Client: The target is acetolactate synthase from Roseobacteraceae, possibly just one domain of it.

Target sequence: MSFVAAFAFTASFAVHPVIEVPSGQPLELYEVLVDEVGAEAWVRFRFLAPDISRLGGTVSFADAEGDLAYLCAQVALPYLSEFALSADVVAVTLLDRPVEFGQSDPDATQFIDVFRVTSGSCIWEGL

Starting minibinder: MSITTTTKELTINGKRYAVRLVIIEVNGRTRAKILIRPADRPGFDRRDSTFYLLPKDDSGRWYNASDNADIDIALEVLRRLA

Predicted complex (target, then binder):
Amino acid sequence: MSFVAAFAFTASFAVHPVIEVPSGQPLELYEVLVDEVGAEAWVRFRFLAPDISRLGGTVSFADAEGDLAYLCAQVALPYLSEFALSADVVAVTLLDRPVEFGQSDPDATQFIDVFRVTSGSCIWEGL
Amino acid sequence: MSITTTTKELTINGKRYAVRLVIIEVNGRTRAKILIRPADRPGFDRRDSTFYLLPKDDSGRWYNASDNADIDIALEVLRRLA
């Protein structure tokens, strides 16, 4: 159904083509949350990534590691600029299923990494 | 800023885990990044999870900055290694 309705209308979710990441896995931006963690402004980019699922998924964290940094640089930073959001930290999360932020779901697979935003760049902390 | 990395295998609840704990201190603030995966034996369970935690207050308790609230293994890693 390439007519009309499926195409242009859910602005935050269905507006753009499928995000292409280095692993080749399908991803959808599920939610963007503005948060304060300690004294820092965090913006969380939460993606649905069914292929990381423990139930038949084929994408491991090692496969997806480059995807997280890619999403910070290629999705999160442009988003912050477009919506004039200030962030000290960008969190990128892949989830194999819709999980309400802050809920406990022991069956969900989660890959998260966190990047400091400095001078228009995503800087991975911890190394 | 200081960064301390600890990599170990731990047995928690009868299962072996390969863990990496990264303690980051910036401007007097501490954070913990924790990578947890089953110890790498041949098999099908290769699912990793990563967690990000901050000190909640001066009591030694941790606040979960990650999305999923199922953090019992991550807290045990902190208890043993931090």
């Amino acid at each position: 159904m390439s007519f009309v309705a499926a195409f242009a209308f859910t602005a935050s979710f269905a507006v753009h083509p499928v995000i292409e990441v280095p692993s080749g896995q399908p991803l959808e931006l599920y939610e963007v949350l503005v948060d304060e963690v300690g004294a820092e402004a965090w913006v969380r980019f939460r993606f649905l990534a069914p292929d990381i699922s423990r139930l038949g998924g084929t994408v491991s964290f090692a496969d997806a590691e480059g995807d997280l940094a890619y999403l910070c640089a290629q999705v999160a930073l442009p988003y912050l600029s477009e919506f004039a959001l200030s962030a000290d930290v960008v969190a990128v999360t892949l989830l194999d299923r819709p999980v309400e932020f802050g809920q406990s779901d022991p069956d969900a697979t989660q890959f998260i990494d966190v990047f400091r935003v400095t001078s228009g760049s995503c800087i991975w902390e911890g190394l | 800023m200081s960064i301390t990395t600890t990599t170990k295998e731990l047995t928690i609840n009868g299962k072996r885990y390969a863990v990496r704990l990264v303690i980051i201190e910036v401007n007097g603030r501490t954070r913990a990044k924790i990578l947890i995966r089953p110890a790498d034996r041949p098999g099908f369970d290769r699912r990793d999870s990563t967690f990000y935690l901050l000190p909640k207050d001066d009591s030694g308790r941790w606040y979960n900055a990650s999305d999923n609230a199922d953090i019992d293994i991550a807290l045990e890693v902190l208890r043993r290694l931090a």

Consultant: Every structure and outcome here is a computer prediction of binding rather than a measurement.

Client: The first mutant makes the replacements K33→A, T50→V and Y52→I in the binder's strands. How does it do?

Consultant: It scores below the starting design, which remains the current lead. Neither has a reliably predicted position on the target, so contacts cannot explain the difference.

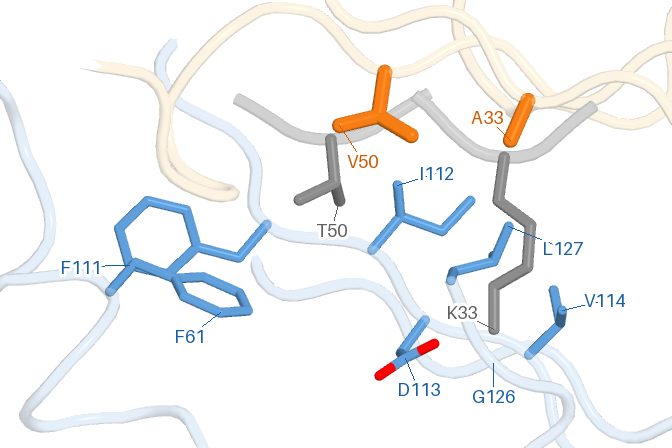
K33→A and T50→V near target F61, I112 and D113, with old side chains gray, new ones orange and target residues blue. Dashes in these pictures mark polar contacts in a single prediction; only those that persist from model to model count as bonds in the text.

Client: What about R47→Q, in a binder loop?

Consultant: This mutant scores above the start and becomes the current lead. The binder now docks in a credible position, with Q47 against target R54. An arginine there may have been repelled by the target's positive charge, which neutral glutamine would avoid.

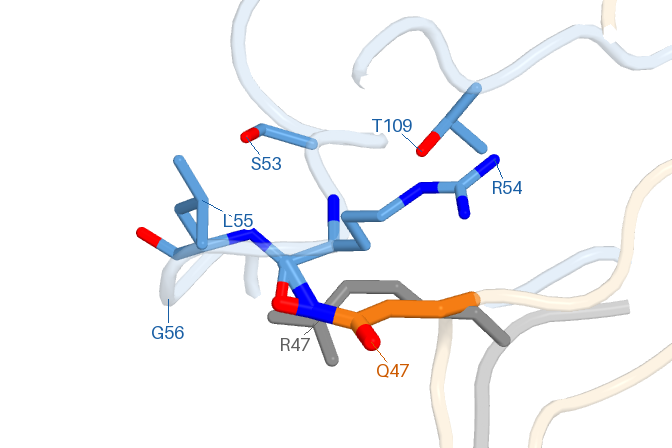
R47→Q with target S53, R54 and L55.

Client: Keeping Q47, what comes of R20→Q, Y52→H and N68→Y?

Consultant: Together they score below the current lead, and the docking becomes uncertain. In the lead, binder Y52 rests on target V114, N68 grazes target Q103, S104 and Q110, and R20 has no lasting contact. Disturbing the Y52 packing is one possible cause, but the replacements cannot be separated here.

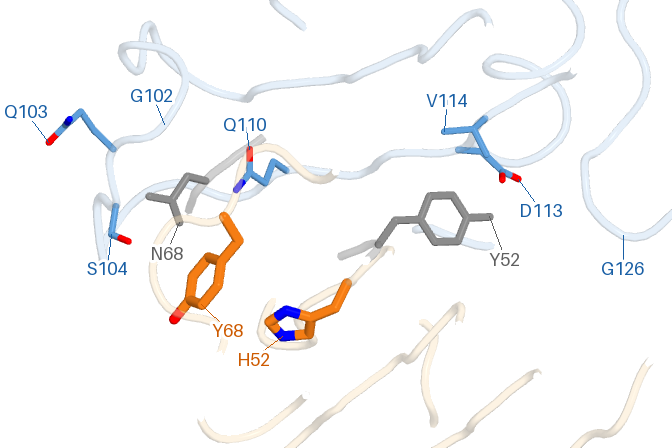
N68→Y and Y52→H with target Q103, S104, Q110 and V114.

Client: And R20→F, D67→L and D70→Y?

Consultant: That mutant scores far below the current lead, with no dependable placement. Binder D67 forms a salt bridge with target R46, hydrogen-bonds to T93 and packs against T93 and F101. Leucine can supply neither the charge nor the side-chain hydrogen bond. That makes it the likeliest cause, since binder D70 only brushes target S104 and R20 contributes no steady contact.

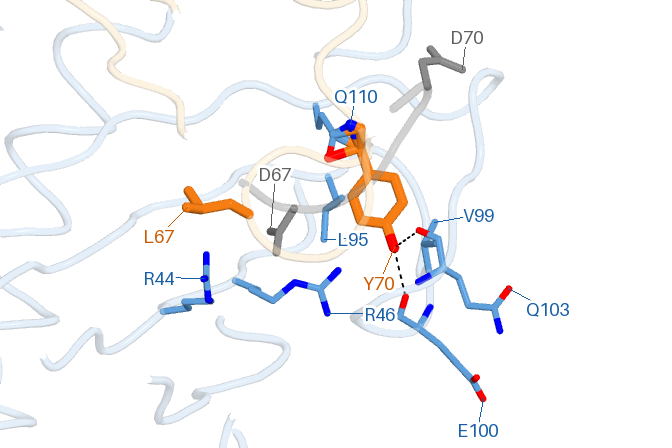
D67→L and D70→Y with target R44, R46 and Q103.

Client: How do K33→F, L35→F and A65→G fare?

Consultant: They also score far below the current lead and leave the docking unresolved. Phenylalanine cannot keep the salt bridge from binder K33 to target D113, and glycine removes the methyl group that binder A65 sets against target W42. Binder L35 has no consistent contact to lose. Any of the three could contribute.

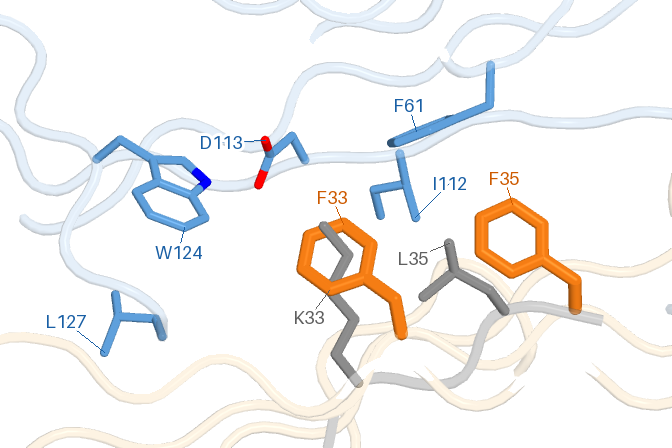
K33→F and L35→F with target F61, D113 and L127.

Client: What does D48→K do alone?

Consultant: It scores below the current lead, and the binder loses its defined position. Binder D48 only skims target T109 and F111, so its contacts explain little. The charge reversal may be unfavorable in a loop that passes target R54.

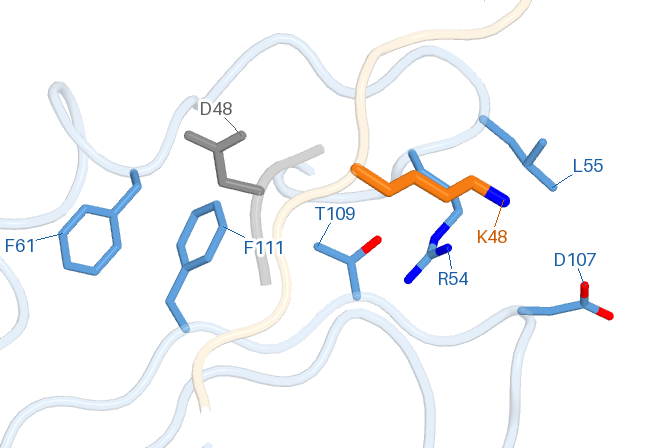
D48→K, laid onto the earlier design's pose, with target R54, T109 and F111.

Client: And T50→Y, in the fourth strand?

Consultant: The score falls below the current lead's, again without a trustworthy docking. Binder T50 packs on target F61, its backbone pairs with target Q110, and its hydroxyl bonds to the backbone of I112. A tyrosine is probably too long to reproduce that close fit.

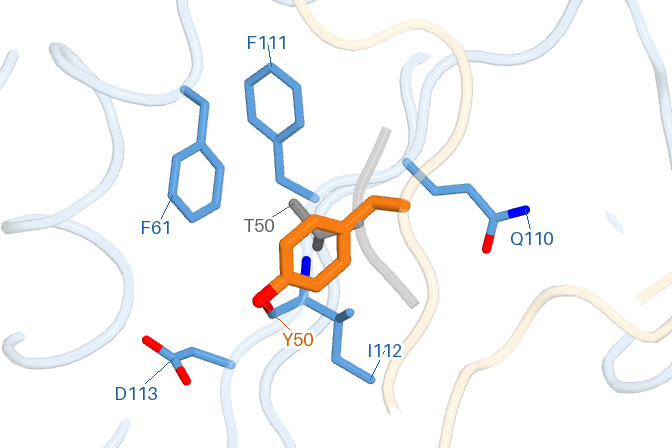
T50→Y with target F61, Q110 and I112.

Client: What happens with A65→F?

Consultant: The mutant scores below the current lead and cannot be placed with confidence. Binder A65 lies against target W42 while its backbone hydrogen-bonds to target R44. With the main chain held so close, there may be little room for a ring.

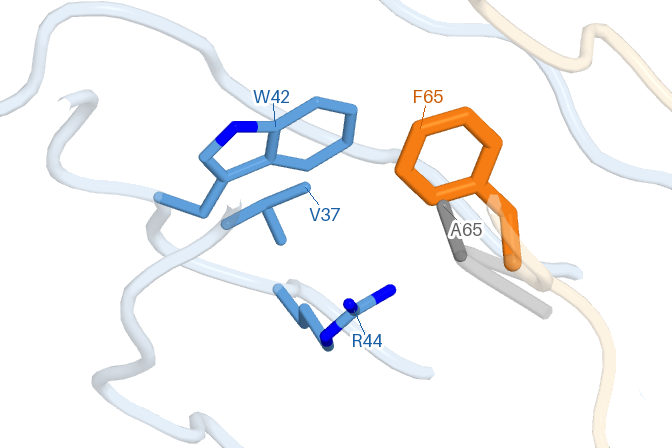
A65→F with target V37, W42 and R44.

Client: What about Y52→H by itself?

Consultant: It scores below the current lead, so this replacement alone is enough to unsettle the predicted docking. Histidine is smaller and more polar than tyrosine, and presumably covers the hydrophobic target V114 less well.

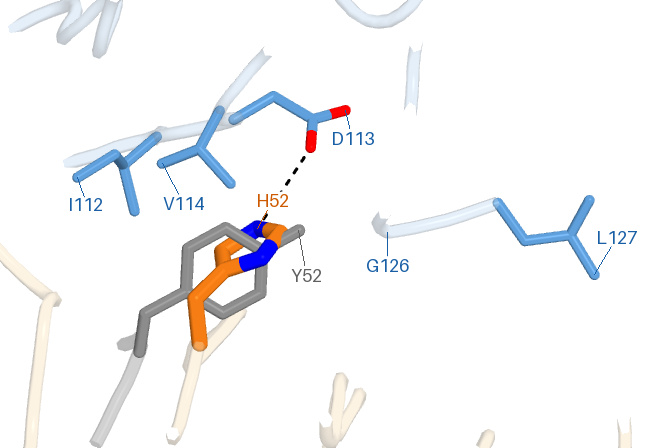
Y52→H with target I112, D113 and V114.

Client: Next are Y52→N, L54→F and A65→Y.

Consultant: This combination scores far below the current lead, with no clear binding position. It puts a small polar side chain where binder Y52 meets target V114, and a ring where A65 meets target W42, echoing both preceding mutants. Binder L54 has only glancing contact with target V37 and W42, and its share is unknown.

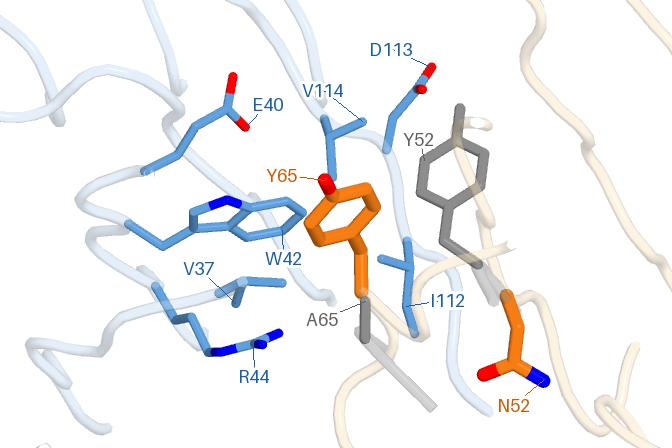
A65→Y and Y52→N with target W42, R44 and V114.

Client: What does the loop replacement A69→G give?

Consultant: A score above the current lead's, so G69 is carried forward. Alanine hardly reaches target Q103, whereas glycine makes a backbone-to-backbone hydrogen bond with it. Glycine's flexibility and lack of a side chain probably let the loop approach. Binder I3 also gains packing on target W124, and L35 on target F61.

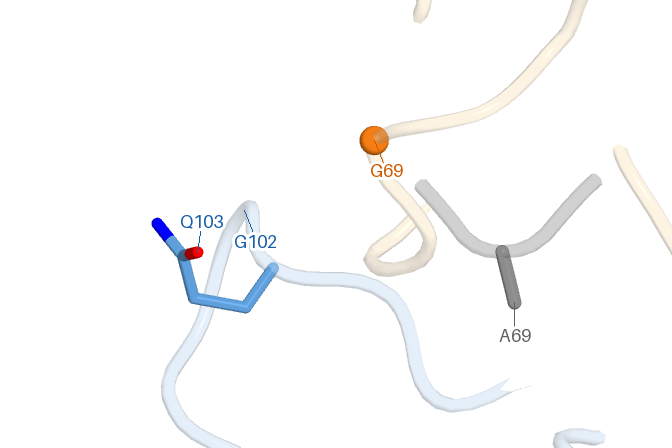
A69→G, with the old binder laid onto the new pose, beside target G102 and Q103.

Client: And its neighbor, N68→R?

Consultant: That scores below the current lead. Arginine reaches more of the target loop around Q103 and S104 than asparagine does, but just as lightly. The binder shifts, and although G69 gains a backbone bond to target G102, packing on target W124, L127 and F61 is lost. The longer reach apparently does not repay that.

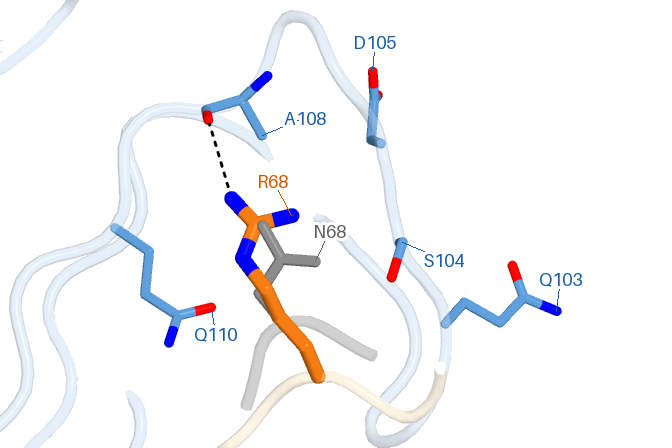
N68→R with target Q103, S104, D105 and Q110.

Client: How about I24→V, D48→E and D67→S?

Consultant: The mutant scores below the current lead. By now binder D67 forms salt bridges with both R44 and R46 of the target, besides contacting T93, F101 and G102. Serine trades all this for hydrogen bonds to target Q110. Binder V24 gains packing on target L127, and E48 stays peripheral. Losing the carboxylate is the most plausible cause, though it is not isolated.

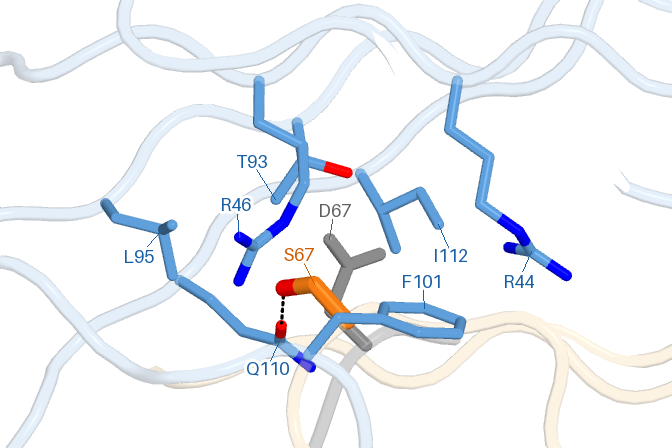
D67→S with target R44, R46, T93, F101 and Q110.

Client: What of R31→M, R46→Q and N68→R, all on the binder?

Consultant: They score below the current lead. Methionine removes the like-charge encounter between binder R31 and target R116, and packs on target W42 and V114 instead of L127. Binder Q46 just touches target F61. However, the binder moves, losing the salt bridge from K33 to target D113 and packing on W124 and F61. N68→R is unfavorable alone, so the other two are hard to judge.

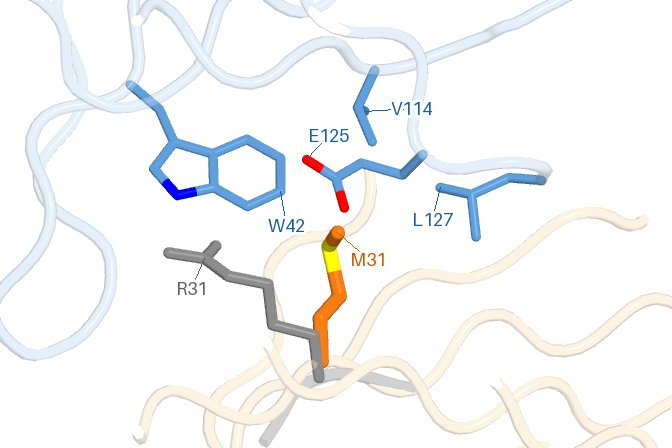
R31→M, with the old binder laid onto the new pose, beside target W42, V114 and L127.

Client: And F51→V, P55→V and Y63→L?

Consultant: This mutant scores far above the current lead and takes its place. Binder F51 and P55 have no steady target contact, but the valines pack on target I112 and V37 respectively. Binder L63 gives up the tyrosine's hold on V37 and only grazes target G38.

The binder resettles, with R29 against target R116 and K33 contacting target G126 and L127 rather than D113. Valine suits both a strand and these hydrophobic partners, which may explain the gain, but the credit belongs to the three together.

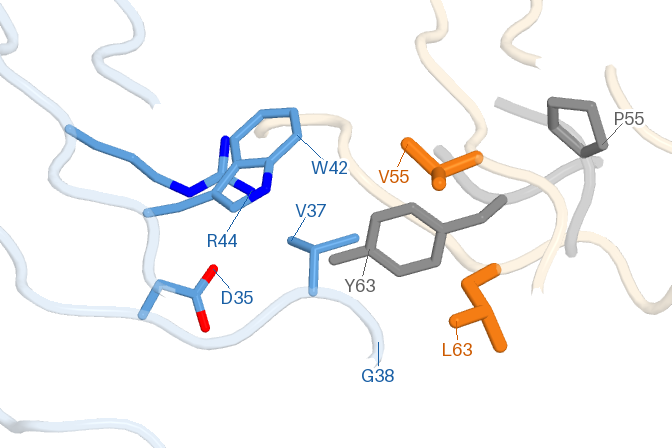
Y63→L and P55→V with target V37, G38 and W42.

Client: From there, what does A65→K do?

Consultant: It scores far below the current lead. Lysine keeps alanine's packing on target V37 and W42 and its backbone bond to R44, so the local contacts do not explain the drop. Elsewhere, despite some regained polar bonds, binder M1 and V26 lose target E125, and R29 loses target R116. As with the rings tried here, bulk may disturb the binder's seating, and a positive charge near target R44 could add to that.

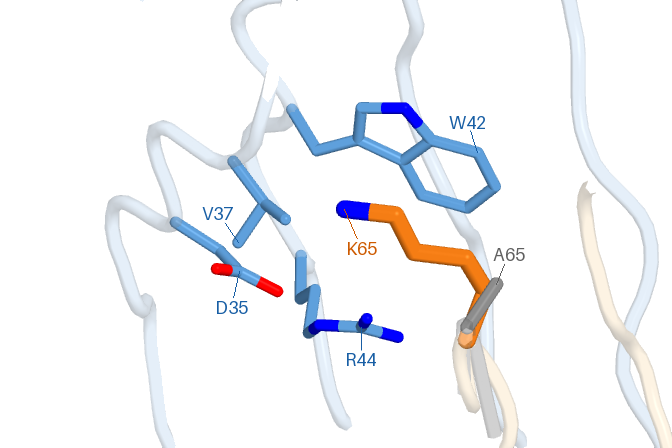
A65→K with target V37, W42 and R44.

Client: What about the binder replacements R46→Q, S49→A and A82→L?

Consultant: They score above the current lead, and all three are kept. Binder Q46 retains the arginine's packing on target F61 and F111, but exchanges a salt bridge with D113 for a hydrogen bond to the backbone of I112. Binder Q47 leaves target R54 and bonds to the backbone of F61. Positions 49 and 82 have no lasting target contact before or after, which points to Q46 without proving it. The same replacement belongs to an earlier mutant that scores below its lead, so context seems to matter.

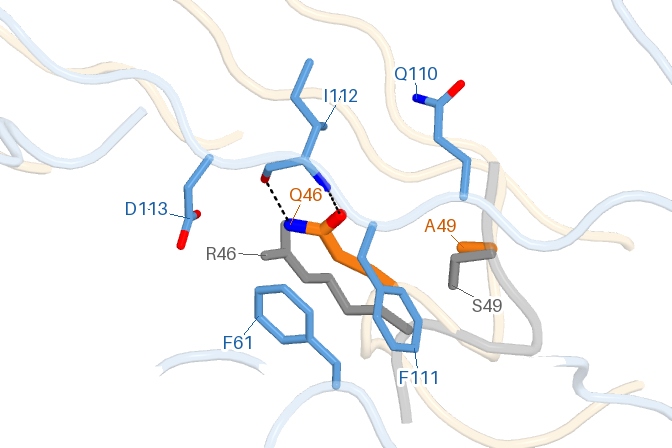
R46→Q and S49→A with target F61, F111, I112 and D113.

Client: And V51→Y?

Consultant: That one scores below the current lead. Tyrosine packs on target I112, which valine by now only brushes. But binder L53 moves off I112 toward target W42 and V114, K33 loses its bond to the backbone of target G126, and D67 loses its packing on target Q110. The ring seems to win its own contact at the expense of others.

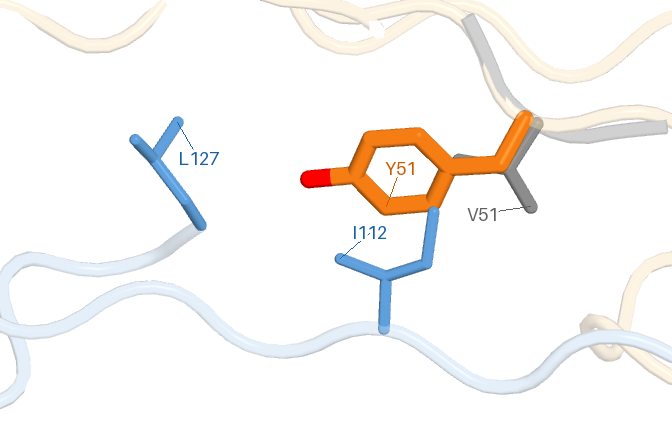
V51→Y with target I112 and L127.

Client: Which design is best overall?

Consultant: The one carrying R46→Q, R47→Q, S49→A, F51→V, P55→V, Y63→L, A69→G and A82→L. It scores far above the start, with a confidently predicted interface.

Final sequence: MSITTTTKELTINGKRYAVRLVIIEVNGRTRAKILIRPADRPGFDQQDATVYLLVKDDSGRWLNASDNGDIDIALEVLRRLL

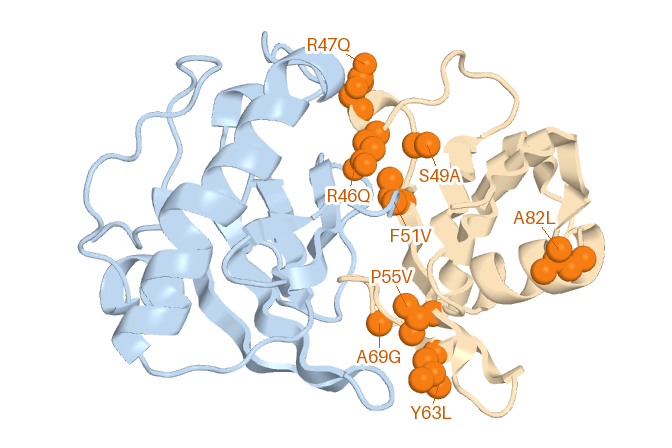
The whole final complex, with the target pale blue, the binder pale orange and side chains that differ from the start as orange spheres.

Client: So what does this target want from a binder?

Consultant: The predictions favor a close-fitting binder loop, with aspartate at 67 pairing with target R44 and R46, alanine at 65 against target W42, and glycine at 69 bonding to the target backbone at G102. They favor aliphatic side chains on the strands: binder V55 and L63 on target V37, L53 on target I112 and L127, and I24 on L127, with a compact valine at 51.

In the best design, neutral glutamines at binder 46 and 47 pack around target F61 and F111 while bonding to the target's backbone. Binder R29 and R31 form salt bridges with target E125, despite the nearby R116, and K33 holds target G126 and L127.

The predictions disfavor bulk at binder 50, 51 and 65, arginine at 47 or 68, lysine at 48, histidine in place of Y52 and, judging from combined replacements, removing the acid at 67. The results at 48, 50 and 52 come from before the binder resettles, so they may apply less to the final interface.